The target is a bacterial toxin of the BrnT family.

Target sequence: MATWDEAKRRRNIKDHGLDFAGCEAIWDNFTITREDIRHAYGEKRLVTFGILEGDAVVMVHTERRAGPHIISLRKAEKHEARYYFKVAKDYFK

The binder is a nanobody (VHH) of 115 residues.

Starting sequence: QLQLVESGGGLVQAGGSMRLSCAASRNVRSYIVGWHRQAPGKQRELVAKIWVELINYADSVKGRFTISRDNTKNTVYLQMNSLKVEDTAVYYCAAWGVNSPEVYWGQGTQVTVSS

This is the structural model for those sequences.
């Protein structure tokens, strides 16, 4: 079950137009998850590439006892979508 | 429940073109949507499929058929050009999730190519 800070959820809607509520649907499709080493402080951060409502998206989250804790959610940039579909293509054949 | 309704089939002369439509009862943008066909006495075969921006075709139709979608209408299309008599079949639209065992089928639309 996904969790989040409510203030971050509201900020994400304002900044990116995407709501954390319902983000668990990302795992109904092919996902690519890797460790985010860009920020070396604090708890381990993960970046998940996936599909949400037909759009390629990028979600930053951490692992928590109850499931993923969502930090941010945005639409993928063109190069990120290209990366996602290049990897996903092997599963689509 | 997802419902799919095919339309656009009919009779066409060899060498002609036809466009099939698959209207979905709700948003299918995250689904794989495929066109299948079944000629009399043959097994149903996948002709084309689309998932988000990825597209795949059966070898028998490459270069002649084009699958596309209009997300504002929840509709997937199959443009069929350079039709041959062997393209005669009932064409079915299907949708399935990447991680789901359930497949949703339409009722089919007949395409008949006459020489």
């Amino acid at each position: 079950m996904a969790t989040w800070d409510e203030a971050k959820r509201r900020r994400n809607i304002k900044d990116h137009g995407l709501d954390f509520a319902g983000c668990e649907a990302i795992w109904d499709n092919f996902t690519i998850t890797r460790e985010d080493i860009r920020h070396a402080y604090g708890e381990k951060r993960l970046v998940t590439f996936g599909i949400l409502e037909g759009d390629a998206v990028v979600m930053v989250h951490t692992e928590r006892r109850a499931g993923p804790h969502i930090i941010s959610l945005r639409k993928a940039e063109k190069h990120e979508a290209r990366y996602y579909f290049k990897v996903a293509k092997d599963y689509f054949k | 429940q997802l419902q799919l309704v095919e339309s656009g089939g009919g009779l066409v002369q060899a060498g002609g073109s036809m466009r099939l439509s698959c209207a979905a009862s709700r948003n299918v943008r995250s689904y794989i949507v495929g066109w299948h066909r079944q000629a009399p006495g043959k097994q149903r075969e996948l002709v084309a499929k689309i998932w988000v921006e990825l597209i795949n075709y059966a070898d028998s139709v490459k270069g002649r058929f084009t699958i596309s979608r209009d997300n504002t209408k929840n509709t997937v299309y199959l443009q069929m050009n350079s039709l041959k008599v062997e393209d005669t079949a009932v064409y079915y639209c299907a949708a399935w999730g990447v991680n789901s065992p359930e497949v949703y089928w339409g009722q089919g639309t007949q395409v008949t190519v006459s020489s």

Numbering runs sequentially along each chain, not by an antibody scheme. The site takes in the target's W27 to F30, where a helix gives way to a loop, a strand and loop from I51 to G54, and a largely hydrophobic helical face (Y84, F85, A88, K89) followed by F92 and K93.

All structures, and all calls on whether binding rises, falls or holds, are computed rather than measured. Each step applies one or more swaps to the incumbent, the best design so far.

## Step 1: S30G/I55L

Binder S30, in CDR1, hydrogen-bonds to the backbone of target G54, while I55, in CDR2, only grazes target F92. For the S30G/I55L variant, the predicted strength of binding shrinks, and the starting design stays. No reliable pose emerges. Losing the serine hydroxyl is a plausible cost, but the swaps cannot be separated.

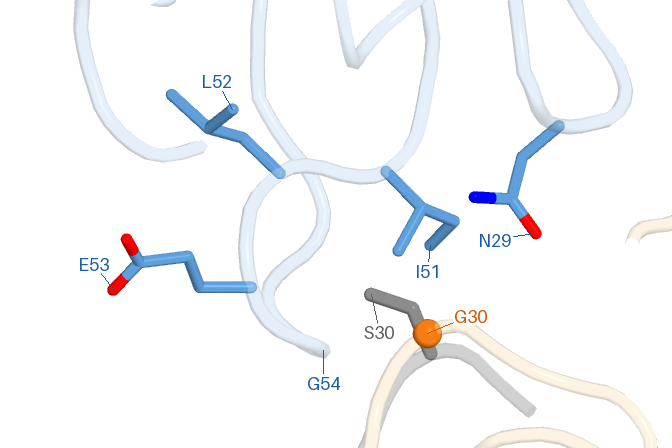
S30G near target N29 and I51 to G54, with the old side chain gray, the new one orange and target residues blue. The close-ups each come from a single predicted structure, whose polar contacts are dashed; the discussion ignores those that don't recur across predictions.

## Step 2: N99S

Binder N99, in CDR3, hydrogen-bonds to the backbone of target W27, D28 and N29 and rests against D28. When N99S is applied, modelled contact with the target weakens, so N99 stays. The variant's placement is uncertain, but serine may be too short to reach the backbone groups that the amide bridges.

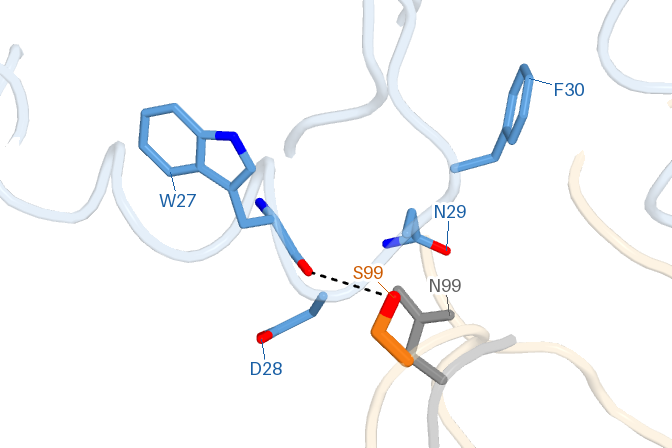
N99S beside target W27, D28, N29 and F30.

## Step 3: S30N

This swap puts an amide in place of the binder hydroxyl that bonds to target G54. Against the target, S30N is predicted to perform worse than the incumbent and is dropped. There is no dependable structure to inspect. Since asparagine is also polar, the position may need serine's small size or particular geometry.

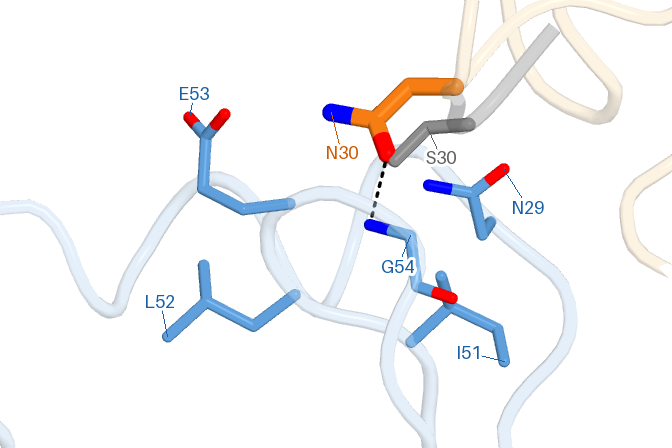
S30N near target N29, E53 and G54.

## Step 4: W51L/N99Y

Binder W51, in CDR2, hydrogen-bonds to target N29 and lies against N29, I51, Y84, A88 and F92. Binder N99 holds the target backbone from W27 to N29. For W51L/N99Y, we'd expect binding to be weaker than the incumbent's, and neither swap is kept. The pose is unresolved. Leucine may underfill the tryptophan's space, and tyrosine may fit poorly where the amide sits.

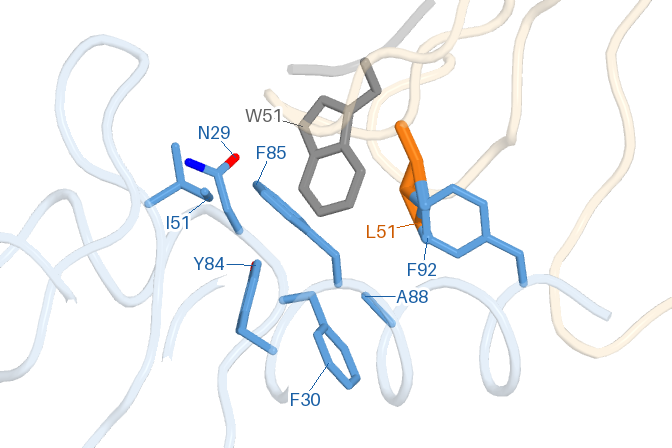
W51L among target N29, I51, Y84, A88 and F92.

## Step 5: S30W/W51L/E53Y

Binder S30 bonds to target G54, W51 spans the middle of the site, and the binder's E53 leans on target F85. With S30W/W51L/E53Y in place, the binder is predicted to underperform the incumbent, which stands. No clear binding mode is found. Crowding at position 30 or lost packing at 51 could contribute, though no swap is isolated.

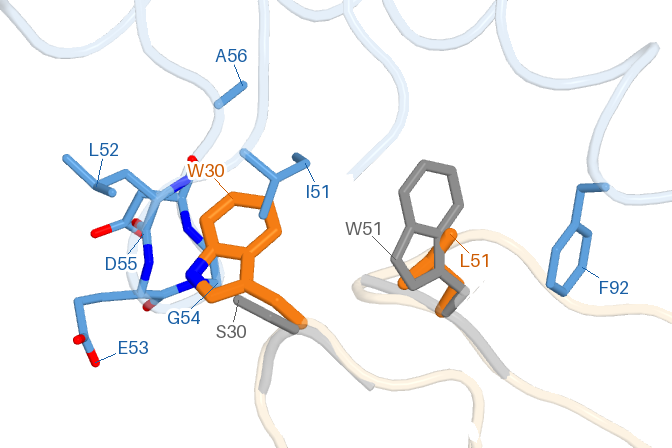
S30W and W51L, laid onto the earlier design's pose, near target I51 to A56 and F92.

## Step 6: L54T

Binder L54, in CDR2, sits against target F85 and F92. Under L54T, interaction with the target is predicted to be disfavoured, so leucine remains. The new contacts cannot be read with confidence, but a shorter, more polar side chain probably covers these aromatic rings less well.

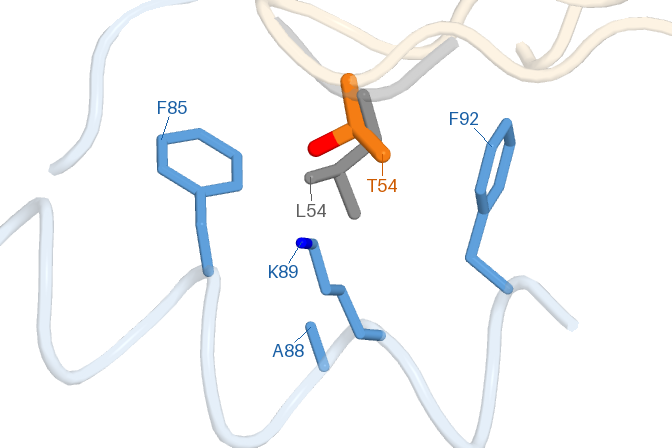
L54T facing target F85, A88, K89 and F92.

## Step 7: I50W/E53F

Both swaps put aromatic rings into CDR2, where binder I50 just brushes target F92 and binder E53 meets target F85. For I50W/E53F, the computed strength of binding falls, and the pair is discarded. Without a trustworthy pose, the cause stays open. Either ring might crowd the interface or distort the loop.

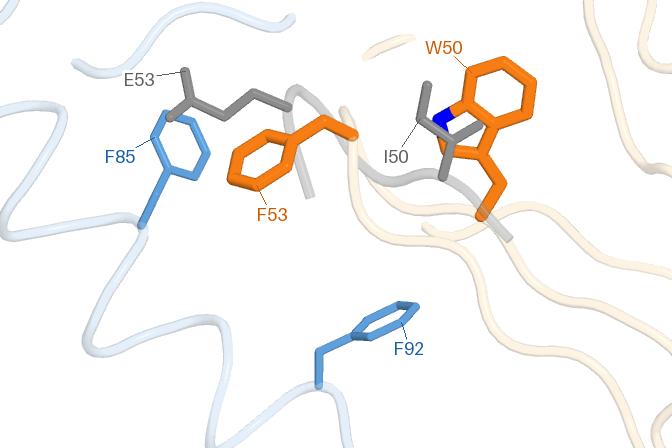
E53F and I50W with target F85 and F92.

## Step 8: I55T/G97L

Binder I55 has only a glancing contact with target F92, and G97, in CDR3, has no steady partner on the target. When I55T/G97L is applied, predicted contact with the target strengthens greatly. This variant becomes the incumbent.

L97 now packs against target D28, while T55 still only skims F92. Elsewhere, binder S30 gains hydrogen bonds to target N29 and the backbone of target E53, and binder L54 reaches target A88. Replacing glycine may stiffen CDR3 as well as add surface, helping the whole binder settle, but neither swap is tested alone.

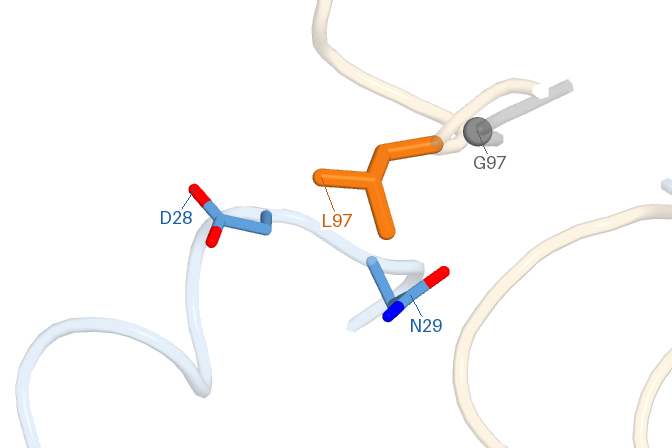
G97L beside target D28 and N29.

## Step 9: K49Q

In the incumbent, binder K49 of CDR2 lies against target F92. Against the target, K49Q is computed to perform worse than the incumbent and is set aside. Glutamine still touches F92, but binder W51 loses its contact with target I51. Lysine may therefore help position the nearby tryptophan.

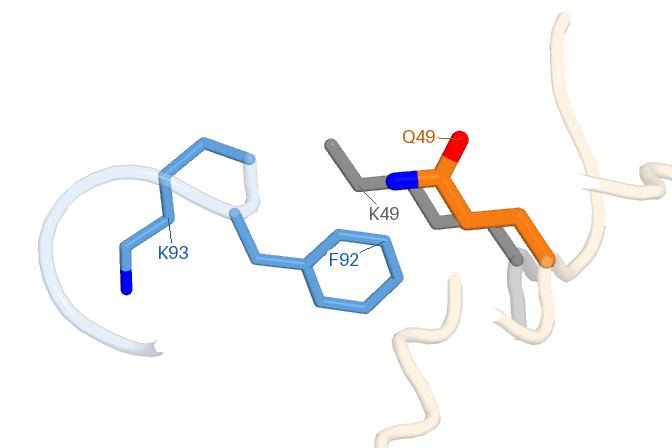
K49Q next to target F92 and K93.

## Step 10: E53I

Binder E53 rests on target F85, and this swap trades its charge for a branched hydrocarbon. For E53I, we'd expect binding to be much weaker than the incumbent's, so the variant is dropped. Isoleucine also rests on F85, and the contacts do not explain the loss. A hydrophobic residue beside an aromatic ring is no guarantee of a gain.

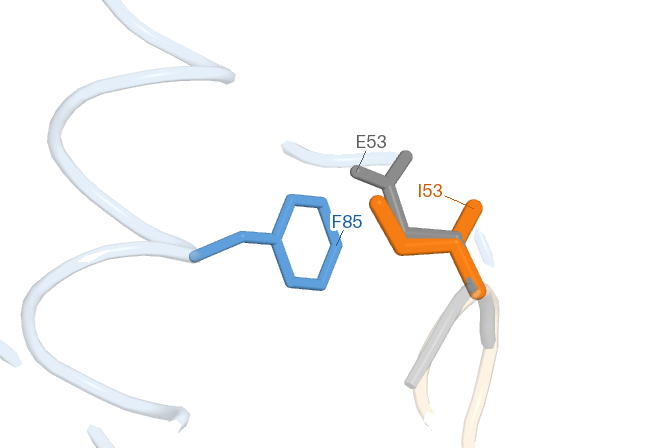
Binder E53I against target F85.

## Step 11: R29K/S30G

Binder R29 forms a salt bridge with target E53 and hydrogen-bonds to its backbone. Binder S30 bonds to the backbone of target E53 and G54, and through its own backbone to target N29. With R29K/S30G in place, the binder is predicted to fall far short of the incumbent, which stays.

K29 merely touches target E53, and G30 keeps only the bond to N29. Losing these polar links likely explains the drop, though each swap's share is unknown. Keeping the positive charge does not preserve arginine's bonds here.

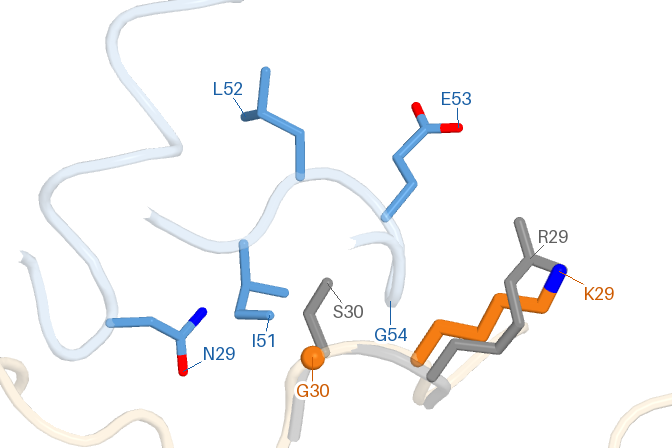
S30G and R29K near target N29, E53 and G54.

## Step 12: N27G/I32L/E53G

In CDR1, binder N27 now only grazes target E53, and I32 contacts target F92. Binder E53 lies on target F85. Under N27G/I32L/E53G, modelled interaction with the target is strongly disfavoured, and nothing carries forward. No convincing pose results. The glycines may loosen their loops, or leucine may fit F92 less well.

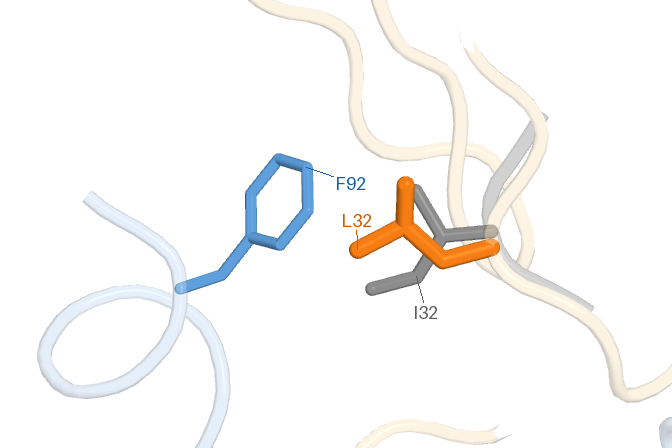
I32L next to target F92.

## Step 13: K49R

This swap keeps the charge of binder K49, which contacts target F92, but enlarges its tip. For K49R, the predicted strength of binding declines, so lysine stays. Arginine retains F92, touches target K93 and bonds to its backbone, while binder L54 loses target A88. As with glutamine, a neighbouring contact disappears, suggesting that lysine better suits the seating of CDR2.

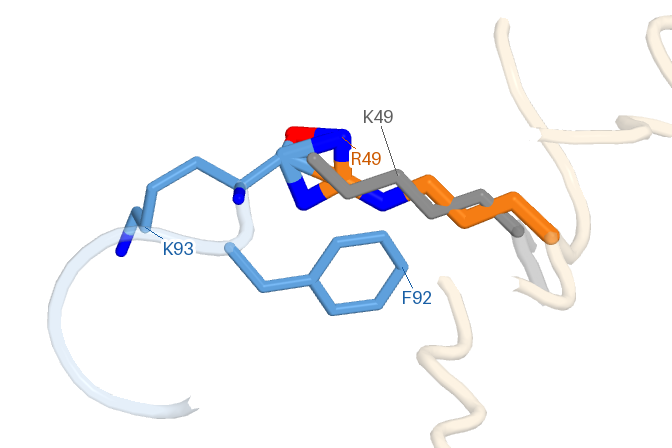
K49R beside target F92 and K93.

## Step 14: E53I/N56D/V98A

Binder E53 contacts target F85, and binder N56 contacts target F92. In CDR3, V98 lies against target N29 and shares a backbone-to-backbone hydrogen bond with target D28. When E53I/N56D/V98A is applied, contact with the target is expected to strengthen, making this the incumbent.

I53 and D56 keep their positions' partners. A98 retains the D28 bond and exchanges packing against N29 for a hydrogen bond from its own backbone, while binder W51 loses its bond to target N29 and its contact with A88. Alanine may let CDR3 sit closer, and aspartate may suit the nearby target K93. E53I alone is a large predicted loss, so its companions either outweigh it or change its effect.

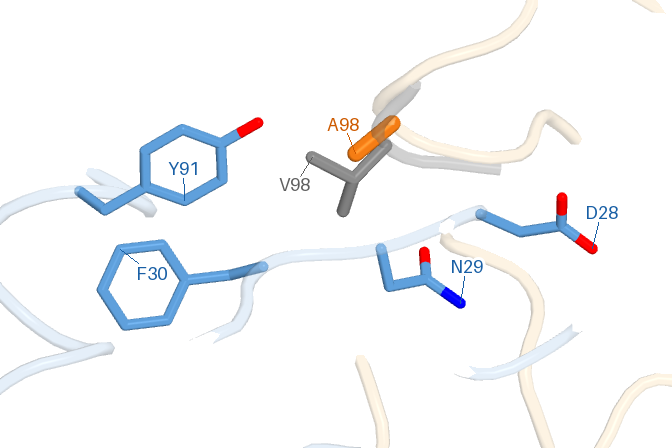
V98A near target D28, N29, F30 and Y91.

## Step 15: S100R

Binder S100, in CDR3, makes no lasting contact with the target. The S100R variant is predicted to perform better than the incumbent and replaces it. Arginine reaches target D28 and packs against it. Its length and positive charge plausibly suit this acidic residue, although no salt bridge is seen.

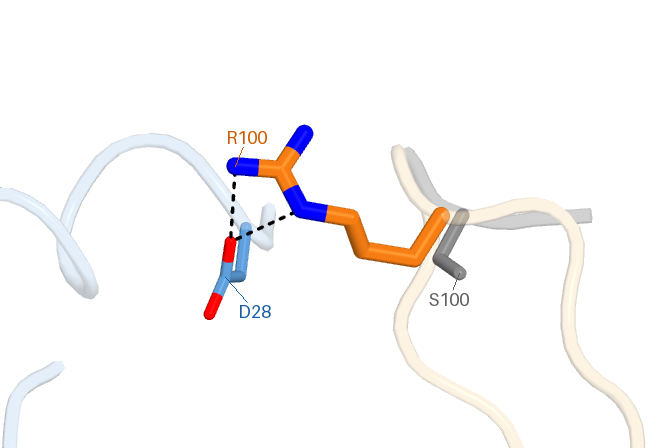
S100R beside target D28.

## Step 16: S30G/W51L/L97V

Binder S30 bonds to target N29, E53 and G54. Binder W51 nestles among target N29, I51, Y84 and F92, and L97 meets target D28. For S30G/W51L/L97V, we'd expect binding to be far weaker than the incumbent's, and the swaps are dropped. The variant cannot be placed reliably. Trimming a contact residue in every CDR probably removes too much support at once.

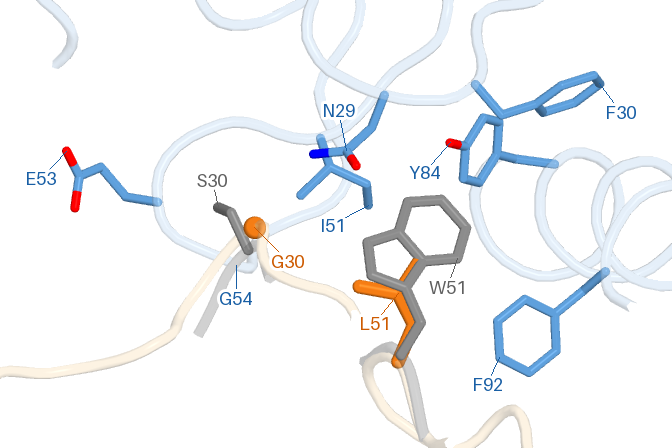
W51L and S30G, laid onto the earlier design's pose, near target N29, I51, E53, G54, Y84 and F92.

## Step 17: R29Y/W51Y/L54H

Binder R29 touches target E53 and bonds to its backbone, W51 occupies the middle of the site, and L54 covers target F85, A88, K89 and F92. With R29Y/W51Y/L54H in place, the binder is predicted to underperform the incumbent by a wide margin, so the incumbent holds. The geometry is uncertain. Likely costs include the arginine's hydrogen bond and a poorer fit of more polar rings to the hydrophobic face.

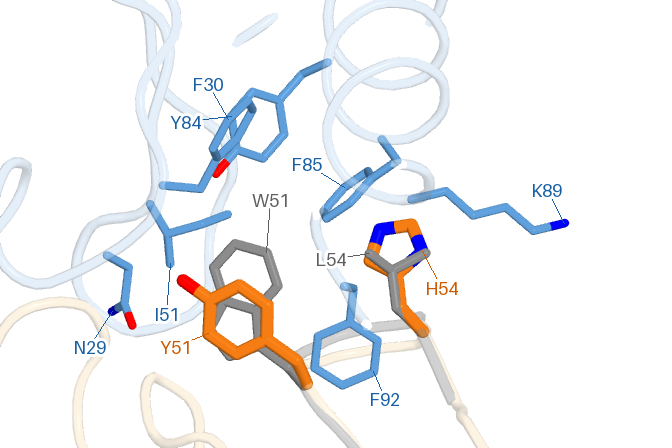
W51Y and L54H, laid onto the earlier design's pose, near target N29, I51, Y84, F85, K89 and F92.

## The resulting design

The best design is the one from step 15, carrying E53I/I55T/N56D/G97L/V98A/S100R. It is predicted to bind far better than the start, and its interface is modelled with confidence.

Final sequence: QLQLVESGGGLVQAGGSMRLSCAASRNVRSYIVGWHRQAPGKQRELVAKIWVILTDYADSVKGRFTISRDNTKNTVYLQMNSLKVEDTAVYYCAAWLANRPEVYWGQGTQVTVSS

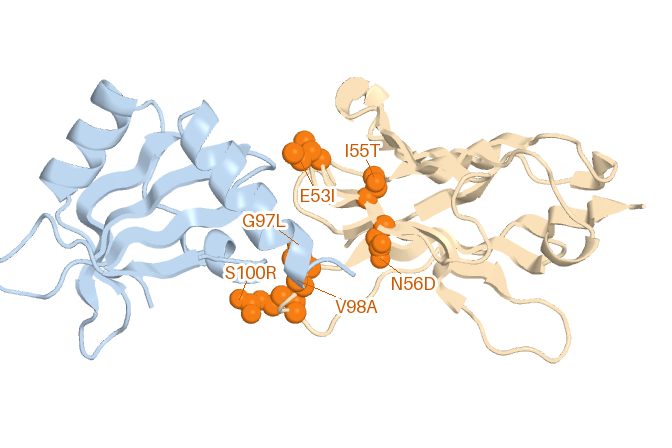
The whole final complex, with the target pale blue, the binder pale orange and side chains that differ from the start as orange spheres.

The predictions favour a hydrophobic centre flanked by hydrogen bonds to the target's backbone. Binder W51, V52, I53 and L54 cover target I51 and the face from Y84 to F92, with binder I32, K49 and D56 also gathered around F92. Single swaps support leucine over threonine at 54, and lysine over glutamine or arginine at 49. Tryptophan looks preferable at 51, though it is only ever replaced alongside other swaps. Isoleucine at 53 succeeds only together with N56D/V98A.

In CDR1, the favoured residues are arginine at 29 and a small hydroxyl at 30, holding the backbone of target E53 and G54. In CDR3, they are an asparagine at 99 for the target backbone from W27 to N29 and a long, positive side chain at 100 beside target D28. Leucine at 97 and alanine at 98 join that patch, each as part of a winning combination.

The predictions argue against shrinking the established contact residues, making position 54 polar, or introducing several aromatic rings at once. Every predicted gain includes a CDR3 swap that adds a contact with target D28 or N29 while leaving binder R29, S30, W51, L54 and N99 in place.